Nanobody edits at the interface with a cupin domain-containing protein

The binder covers a patch of strands and adjoining loops on the target, a cupin domain-containing protein from the Terrabacteria group. The binder is a 121-residue nanobody, and numbering runs sequentially along each chain instead of following an antibody scheme. All structures and binding outcomes here are computed, and none has been tested by experiment.

Target sequence: MGHQVGQQQRLIETPTVRVTRWTLPSGHGTGRHRHEHDYVVVPMTGGTLNVIDASGESTTMQQVAGEPYAGSAGVEHDVVGADSSNVVFIEVELLMR

Starting binder: EVQLVESGGGLVQAGGFLRLSCELRGSTFSGYVMAWFRQAPGKEREFVAGMQGQTQYREFVKGRFTISRDNAKSTVYLQMSSLKPEDTAIYFCARLKNGLFSTSEGEFEYWGRGTQVTVSS

Backbone model:
């Protein structure tokens, strides 16, 4: 599934933590990627995203501003904005071995 | 000992609605990933809906189901509406091994016994 890529901005990078802000207008996504590290997502705006996993299965996610969630190293997916407003969230990767 | 106890299943006509409940006993509820899976006869068990700080739904749900939780009651719910015959299945409540969200069946450690939902045409 093709789409335009949203904006990503690296905010912090240390030997143990990498922090990125994503801004996803409707129809714009992260692109298909596989996480190499455990991570936490902190929604800034909240909003609706479509998530396409490695098998091609789709889910719809509702983020809530200020309500974080965590994901595993090894997760492979493409995350696409599906809200009338830009969806903005912070992704914190835990680089510890 | 950790137990998940489902209730609320039953027989309903197409277009109807049901609310499934799942109470977690014997462990901390807050912060854990809770999910509903379903298994139709002859089919593999499949993810329906899950939540942590977010809610997430398999595409076939198409806005018809809502997952929610009440931390004070250690209970997760699945509100089901616009039910179709293809929704007929045993619905299972599950809790993930750790706090790292997944839709994969193999990542869930605790499972309820399931509650039957039958949708007649």

In the starting model, the binder's CDR2 loop runs along target residues E57 to Q62 and reaches across to Y69 and A70, while CDR3 rests on target A70, G71 and S72. Each trial is compared with the working design, the best so far, which at first is the starting binder.

Trial 1 is Y57P, in CDR2, where the tyrosine's backbone hydrogen-bonds to that of target T60. The Y57P variant is predicted to be a far weaker binder than the working design, which stays as it is. No reliable bound pose emerges. Proline lacks an amide hydrogen and restricts the backbone, so it probably disrupts the pairing with the target strand.

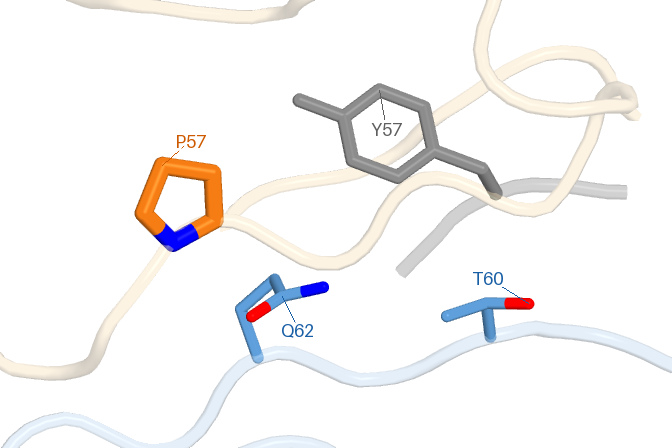
Y57P is laid onto the earlier design's pose beside target T60 and Q62, with the old side chain gray, the new one orange and target residues blue. Dashes in these pictures mark polar contacts in a single prediction; the text goes by what most predictions agree on, which may be fewer bonds.

Trial 2 is F101I, in CDR3, where the phenylalanine shares a backbone hydrogen bond with target A70. The modeled complex suggests that F101I loosens binding, and the edit is dropped. Isoleucine keeps no stable contact with the target. Since the lost bond belongs to the main chain, the ring may serve to hold the loop in position for it.

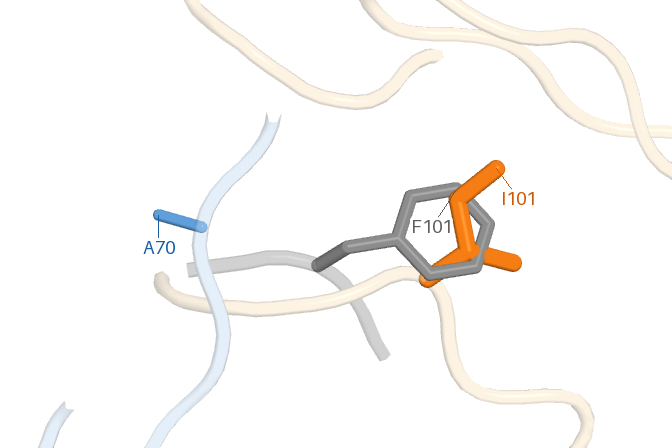
F101I is shown with target A70.

Trial 3 is V33A, at a CDR1 residue with no consistent target contact. Carrying V33A, the nanobody is probably a stronger binder, and this variant becomes the working design. Alanine makes no lasting contact either, so the contacts do not explain the gain. A smaller side chain might let the neighboring loops settle more favorably.

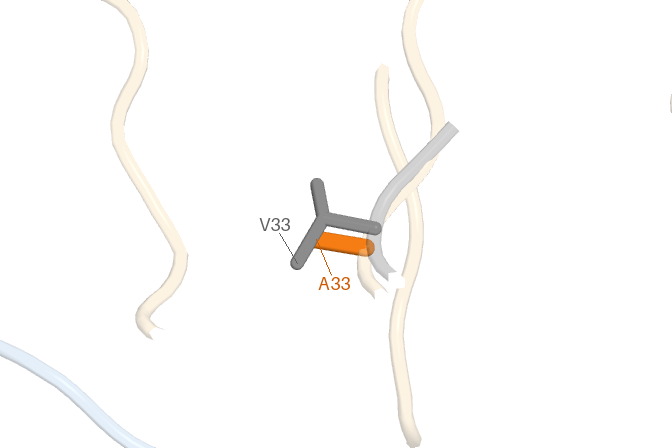
V33A is shown with no target residue close enough to draw.

Trial 4, F101L, returns to the CDR3 residue whose backbone bonds to target A70. The F101L variant is expected to bind more weakly than the working design and is set aside. Leucine only grazes A70, although binder K62 now rests against target T60. Both aliphatic replacements lose the backbone bond, suggesting that the shape of the ring matters beyond its hydrophobicity.

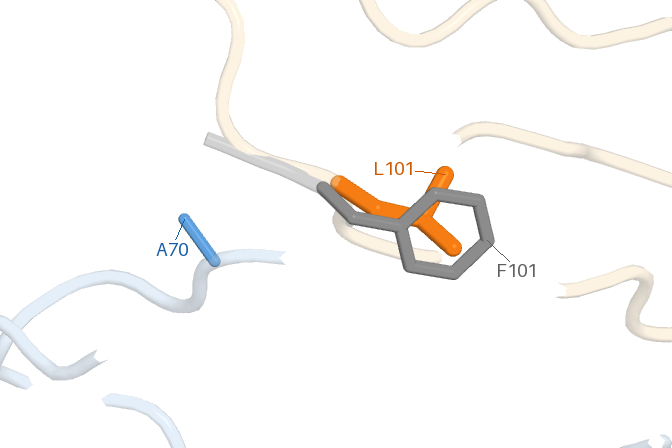
F101L is shown with target A70.

Trial 5 is L100F, at a CDR3 leucine that lies against target A70, G71 and S72. The model suggests that L100F tightens binding, and it joins V33A in the working design. Phenylalanine retains those contacts and also reaches target D38. The small residues of this target loop leave the backbone accessible, and a broad, flat ring probably covers it more fully than leucine does.

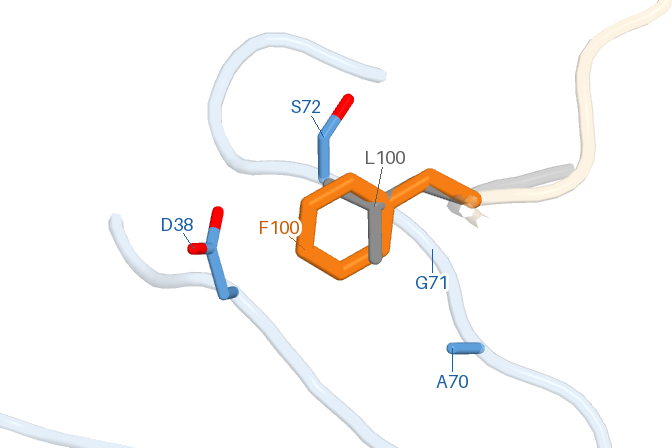
L100F is shown with target D38, A70, G71 and S72.

Trial 6 is Q54I, at a CDR2 glutamine nestled against target M61 and Y69. With Q54I, the nanobody is predicted to bind far more weakly, so glutamine stays. Isoleucine still touches both residues and adds target Q62 and Q63. However, binder Q52 loses its hydrogen bond to the target A70 backbone, and binder G53 loses a backbone bond that it makes to target P68 in the working design. Branching close to the main chain may shift the loop, costing more than the added contact returns.

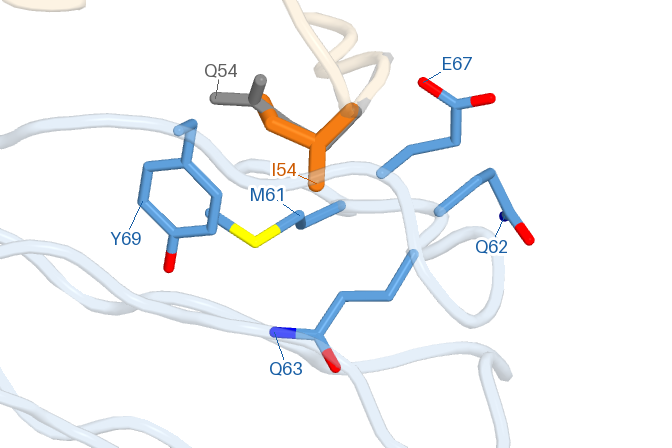
Q54I is shown with target M61, Q62, Q63, E67 and Y69.

Trial 7, Q54K, replaces the same glutamine against target M61 and Y69 with a long, charged residue. The Q54K variant is a weaker predicted binder than the working design and is not kept. Lysine preserves both contacts, but the bond from binder G53 to target P68 again disappears. Glutamine seems to fit this largely nonpolar spot while preserving the loop's shape, which neither replacement manages.

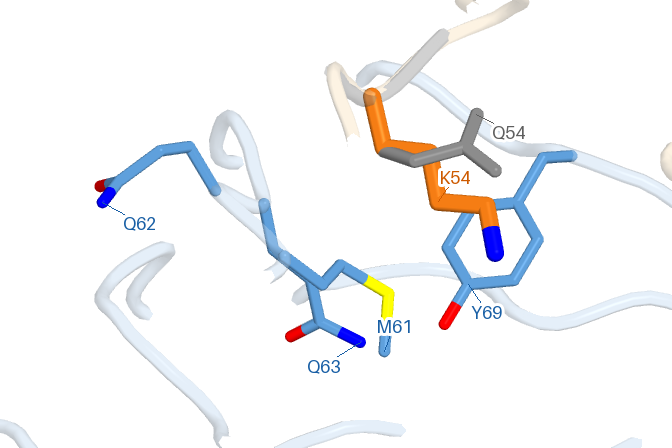
Q54K is shown with target M61, Q62, Q63 and Y69.

Trial 8 is T55I, in CDR2, where threonine pairs its backbone with that of target Q62. The modeled complex points to looser binding with T55I, and the working design is unchanged. Isoleucine keeps the backbone bond, so the contacts leave the decline unexplained.

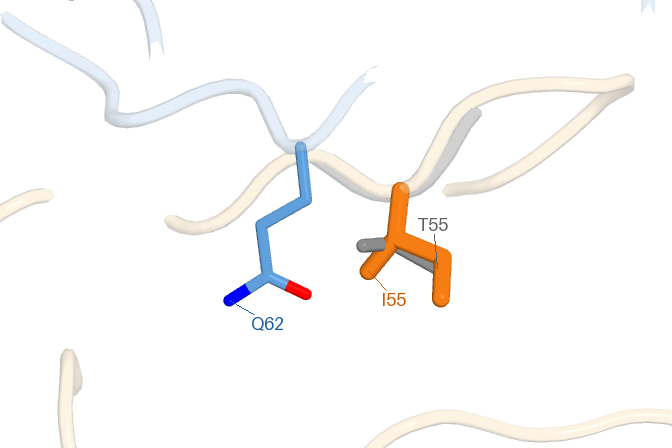
T55I is shown with target Q62.

Trial 9 is Q52L. This CDR2 glutamine leans on target Y69 and hydrogen-bonds to the backbone of target A70. Carrying Q52L, the nanobody is probably a weaker binder, and the edit is discarded. Leucine still meets Y69, but its side chain cannot bond to A70, and the link between binder G53 and target P68 also goes. The glutamine amide likely anchors this end of the loop.

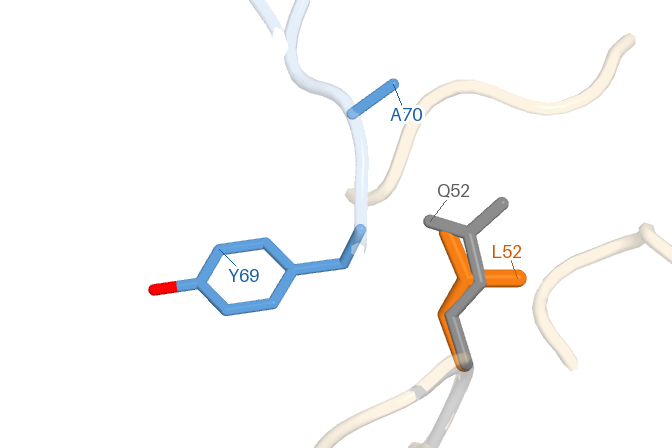
Q52L is shown with target Y69 and A70.

Trial 10 is L96T, at a CDR3 residue without a persistent target contact. The L96T variant is predicted to be a stronger binder, and the working design becomes V33A+L96T+L100F. Threonine itself makes no steady contact, but binder N98 now hydrogen-bonds to target S72, and binder K62 lies against target T60. The benefit appears indirect, perhaps because a smaller, more polar residue lets CDR3 sit differently.

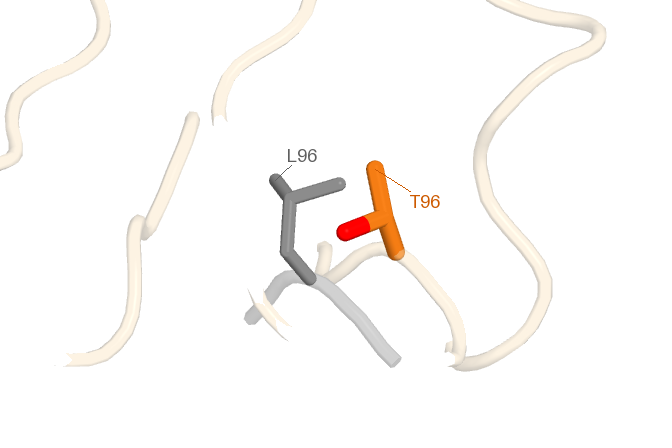
L96T is shown with no target residue close enough to draw.

Trial 11, Y57F, removes the hydroxyl from the tyrosine whose backbone pairs with target T60. The model suggests that Y57F leaves binding essentially unchanged, and tyrosine is retained. Phenylalanine makes the same backbone bond. Taken with the proline result, this implies that the main-chain pairing matters here and the hydroxyl adds little.

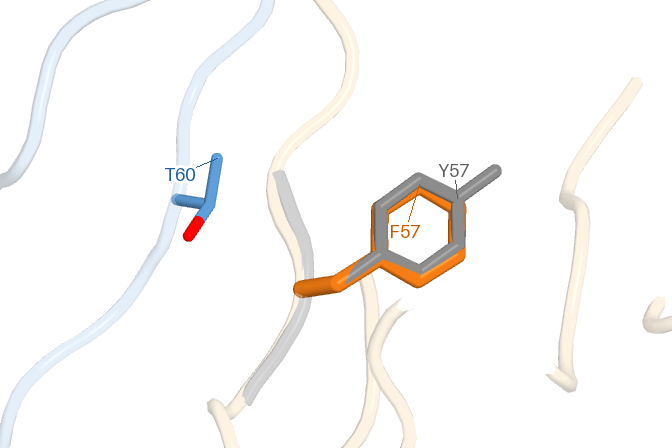
Y57F is shown with target T60.

Trial 12 is Q56L. This CDR2 glutamine hydrogen-bonds to target T59 and fits against both T59 and M61. With Q56L, the nanobody is expected to bind less well, so the edit is not adopted. Leucine keeps the packing but loses the hydrogen bond. Binder F47 also loses its packing against target T59, binder R58 its packing against target E57, and binder N98 its bond to target S72. The polar tip of glutamine probably helps seat the binder along the strand.

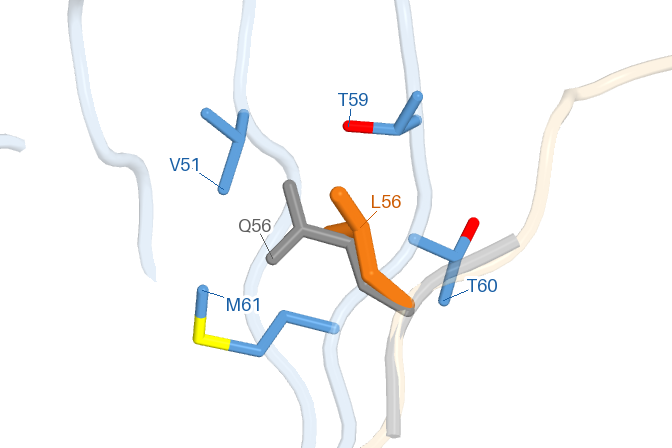
Q56L is shown with target V51, T59, T60 and M61.

Trial 13, T55M, revisits the threonine paired with the backbone of target Q62. The T55M variant is about equal to the working design in predicted binding and does not replace it. Methionine keeps the backbone bond and reaches target V64, while binder N98 loses its bond to target S72. These changes may offset each other, or both may matter little.

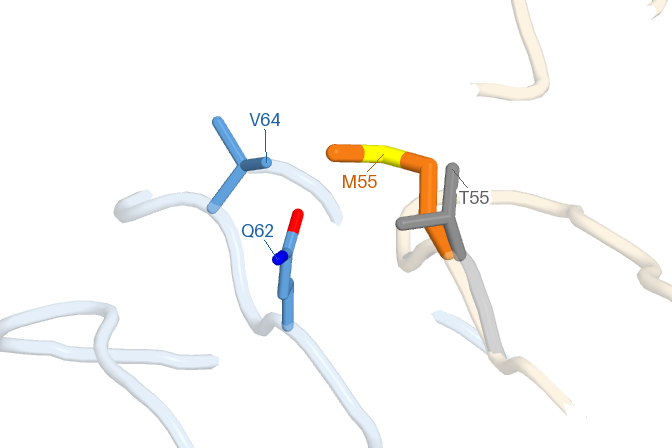
T55M is shown with target Q62 and V64.

Trial 14 is G53P, at the CDR2 glycine whose backbone bonds to target P68. The modeled complex suggests that G53P loosens binding greatly, and glycine stays. Proline presses against target E67, P68 and Y69, but the hydrogen bond is gone, as is the contact of binder K62 with target T60. Proline cannot donate the bond, and its rigid ring probably distorts the turn as well.

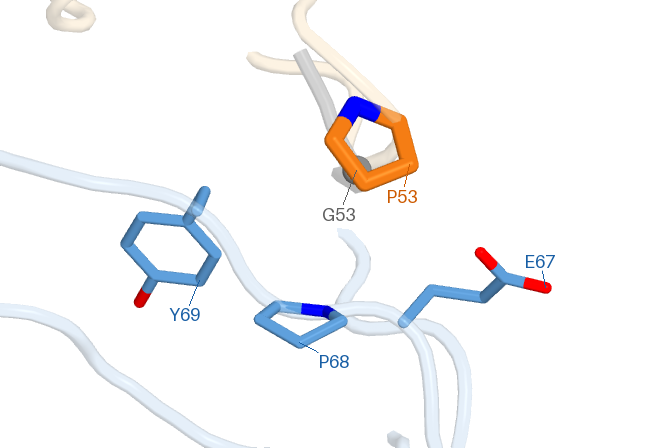
G53P is shown with target E67, P68 and Y69.

Trial 15 is T55H, again at the residue that pairs with the backbone of target Q62. Carrying H55, the nanobody probably binds much as before, and the working design stands. The backbone bond persists, while binder K62 no longer rests on target T60. The position evidently accepts quite different side chains, although the isoleucine result shows that this tolerance has limits.

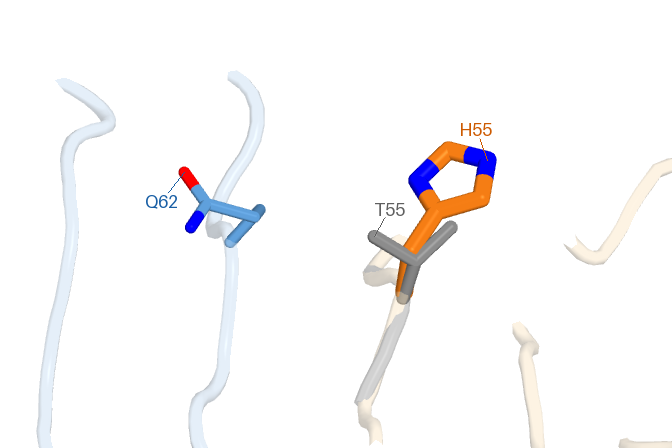
T55H is shown with target Q62.

Trial 16, G53S, adds a small polar side chain to the glycine bonded to the backbone of target P68. The G53S variant is predicted to be a weaker binder and is not carried forward. Serine touches target E67 and hydrogen-bonds to the backbone of E67 and P68, but the original bond between main chains is lost. Even a small side chain may disturb the close approach that glycine allows.

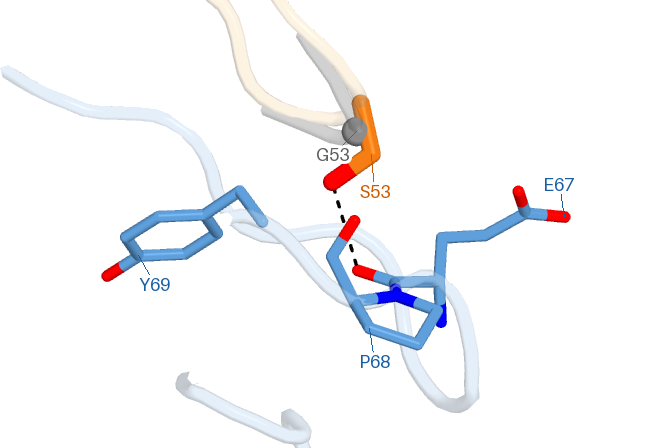
G53S is shown with target E67, P68 and Y69.

Trial 17, G53Y, puts a large aromatic residue in place of the same glycine, the backbone partner of target P68. The model indicates that G53Y weakens binding, and the working design is retained. Tyrosine lies against target E67 and P68 without the backbone bond. Every replacement tried here loses that bond, suggesting that the turn relies on glycine's small size or conformational freedom.

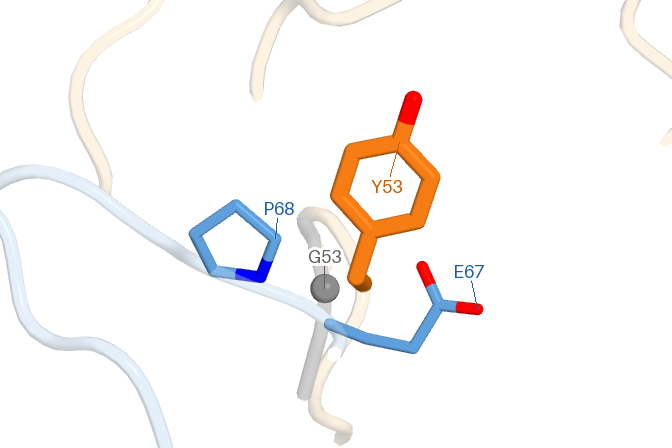
G53Y is shown with target E67 and P68.

The best design overall is V33A+L96T+L100F. It is predicted to bind far better than the starting nanobody, and its interface is modeled with confidence.

Final binder: EVQLVESGGGLVQAGGFLRLSCELRGSTFSGYAMAWFRQAPGKEREFVAGMQGQTQYREFVKGRFTISRDNAKSTVYLQMSSLKPEDTAIYFCARTKNGFFSTSEGEFEYWGRGTQVTVSS

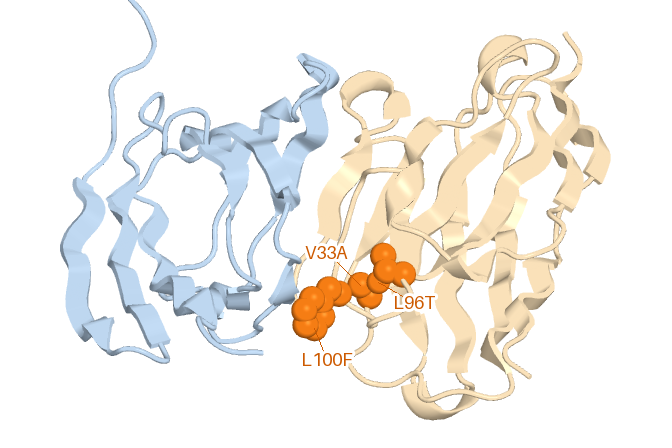
The whole final complex is shown with the target pale blue, the binder pale orange and the side chains that differ from the start as orange spheres.

For this target, the predictions favor a CDR2 that pairs its backbone with the exposed strand, joining binder T55, Y57 and E59 to target Q62, T60 and S58. Binder position 57 accepts tyrosine or phenylalanine, and position 55 accepts threonine, methionine or histidine. The models prefer glycine at binder position 53 and glutamine at 52, 54 and 56, where the side chains rest on target Y69, M61 and T59, and where Q52 and Q56 also supply hydrogen bonds. Binder R58 forms a salt bridge with target E57, though no trial tests its importance.

In CDR3, the predictions favor phenylalanine at binder position 100, covering target D38 and A70 to S72, and at 101, preserving the backbone bond to A70. Away from direct contact, they favor the smaller alanine at 33 and threonine at 96. They argue against proline at 57, any of the tested side chains at 53, lysine at 54, isoleucine at 55, and aliphatic replacements for the CDR2 glutamines or F101. Added contact at the expense of the existing backbone hydrogen bonds is a poor trade in these models.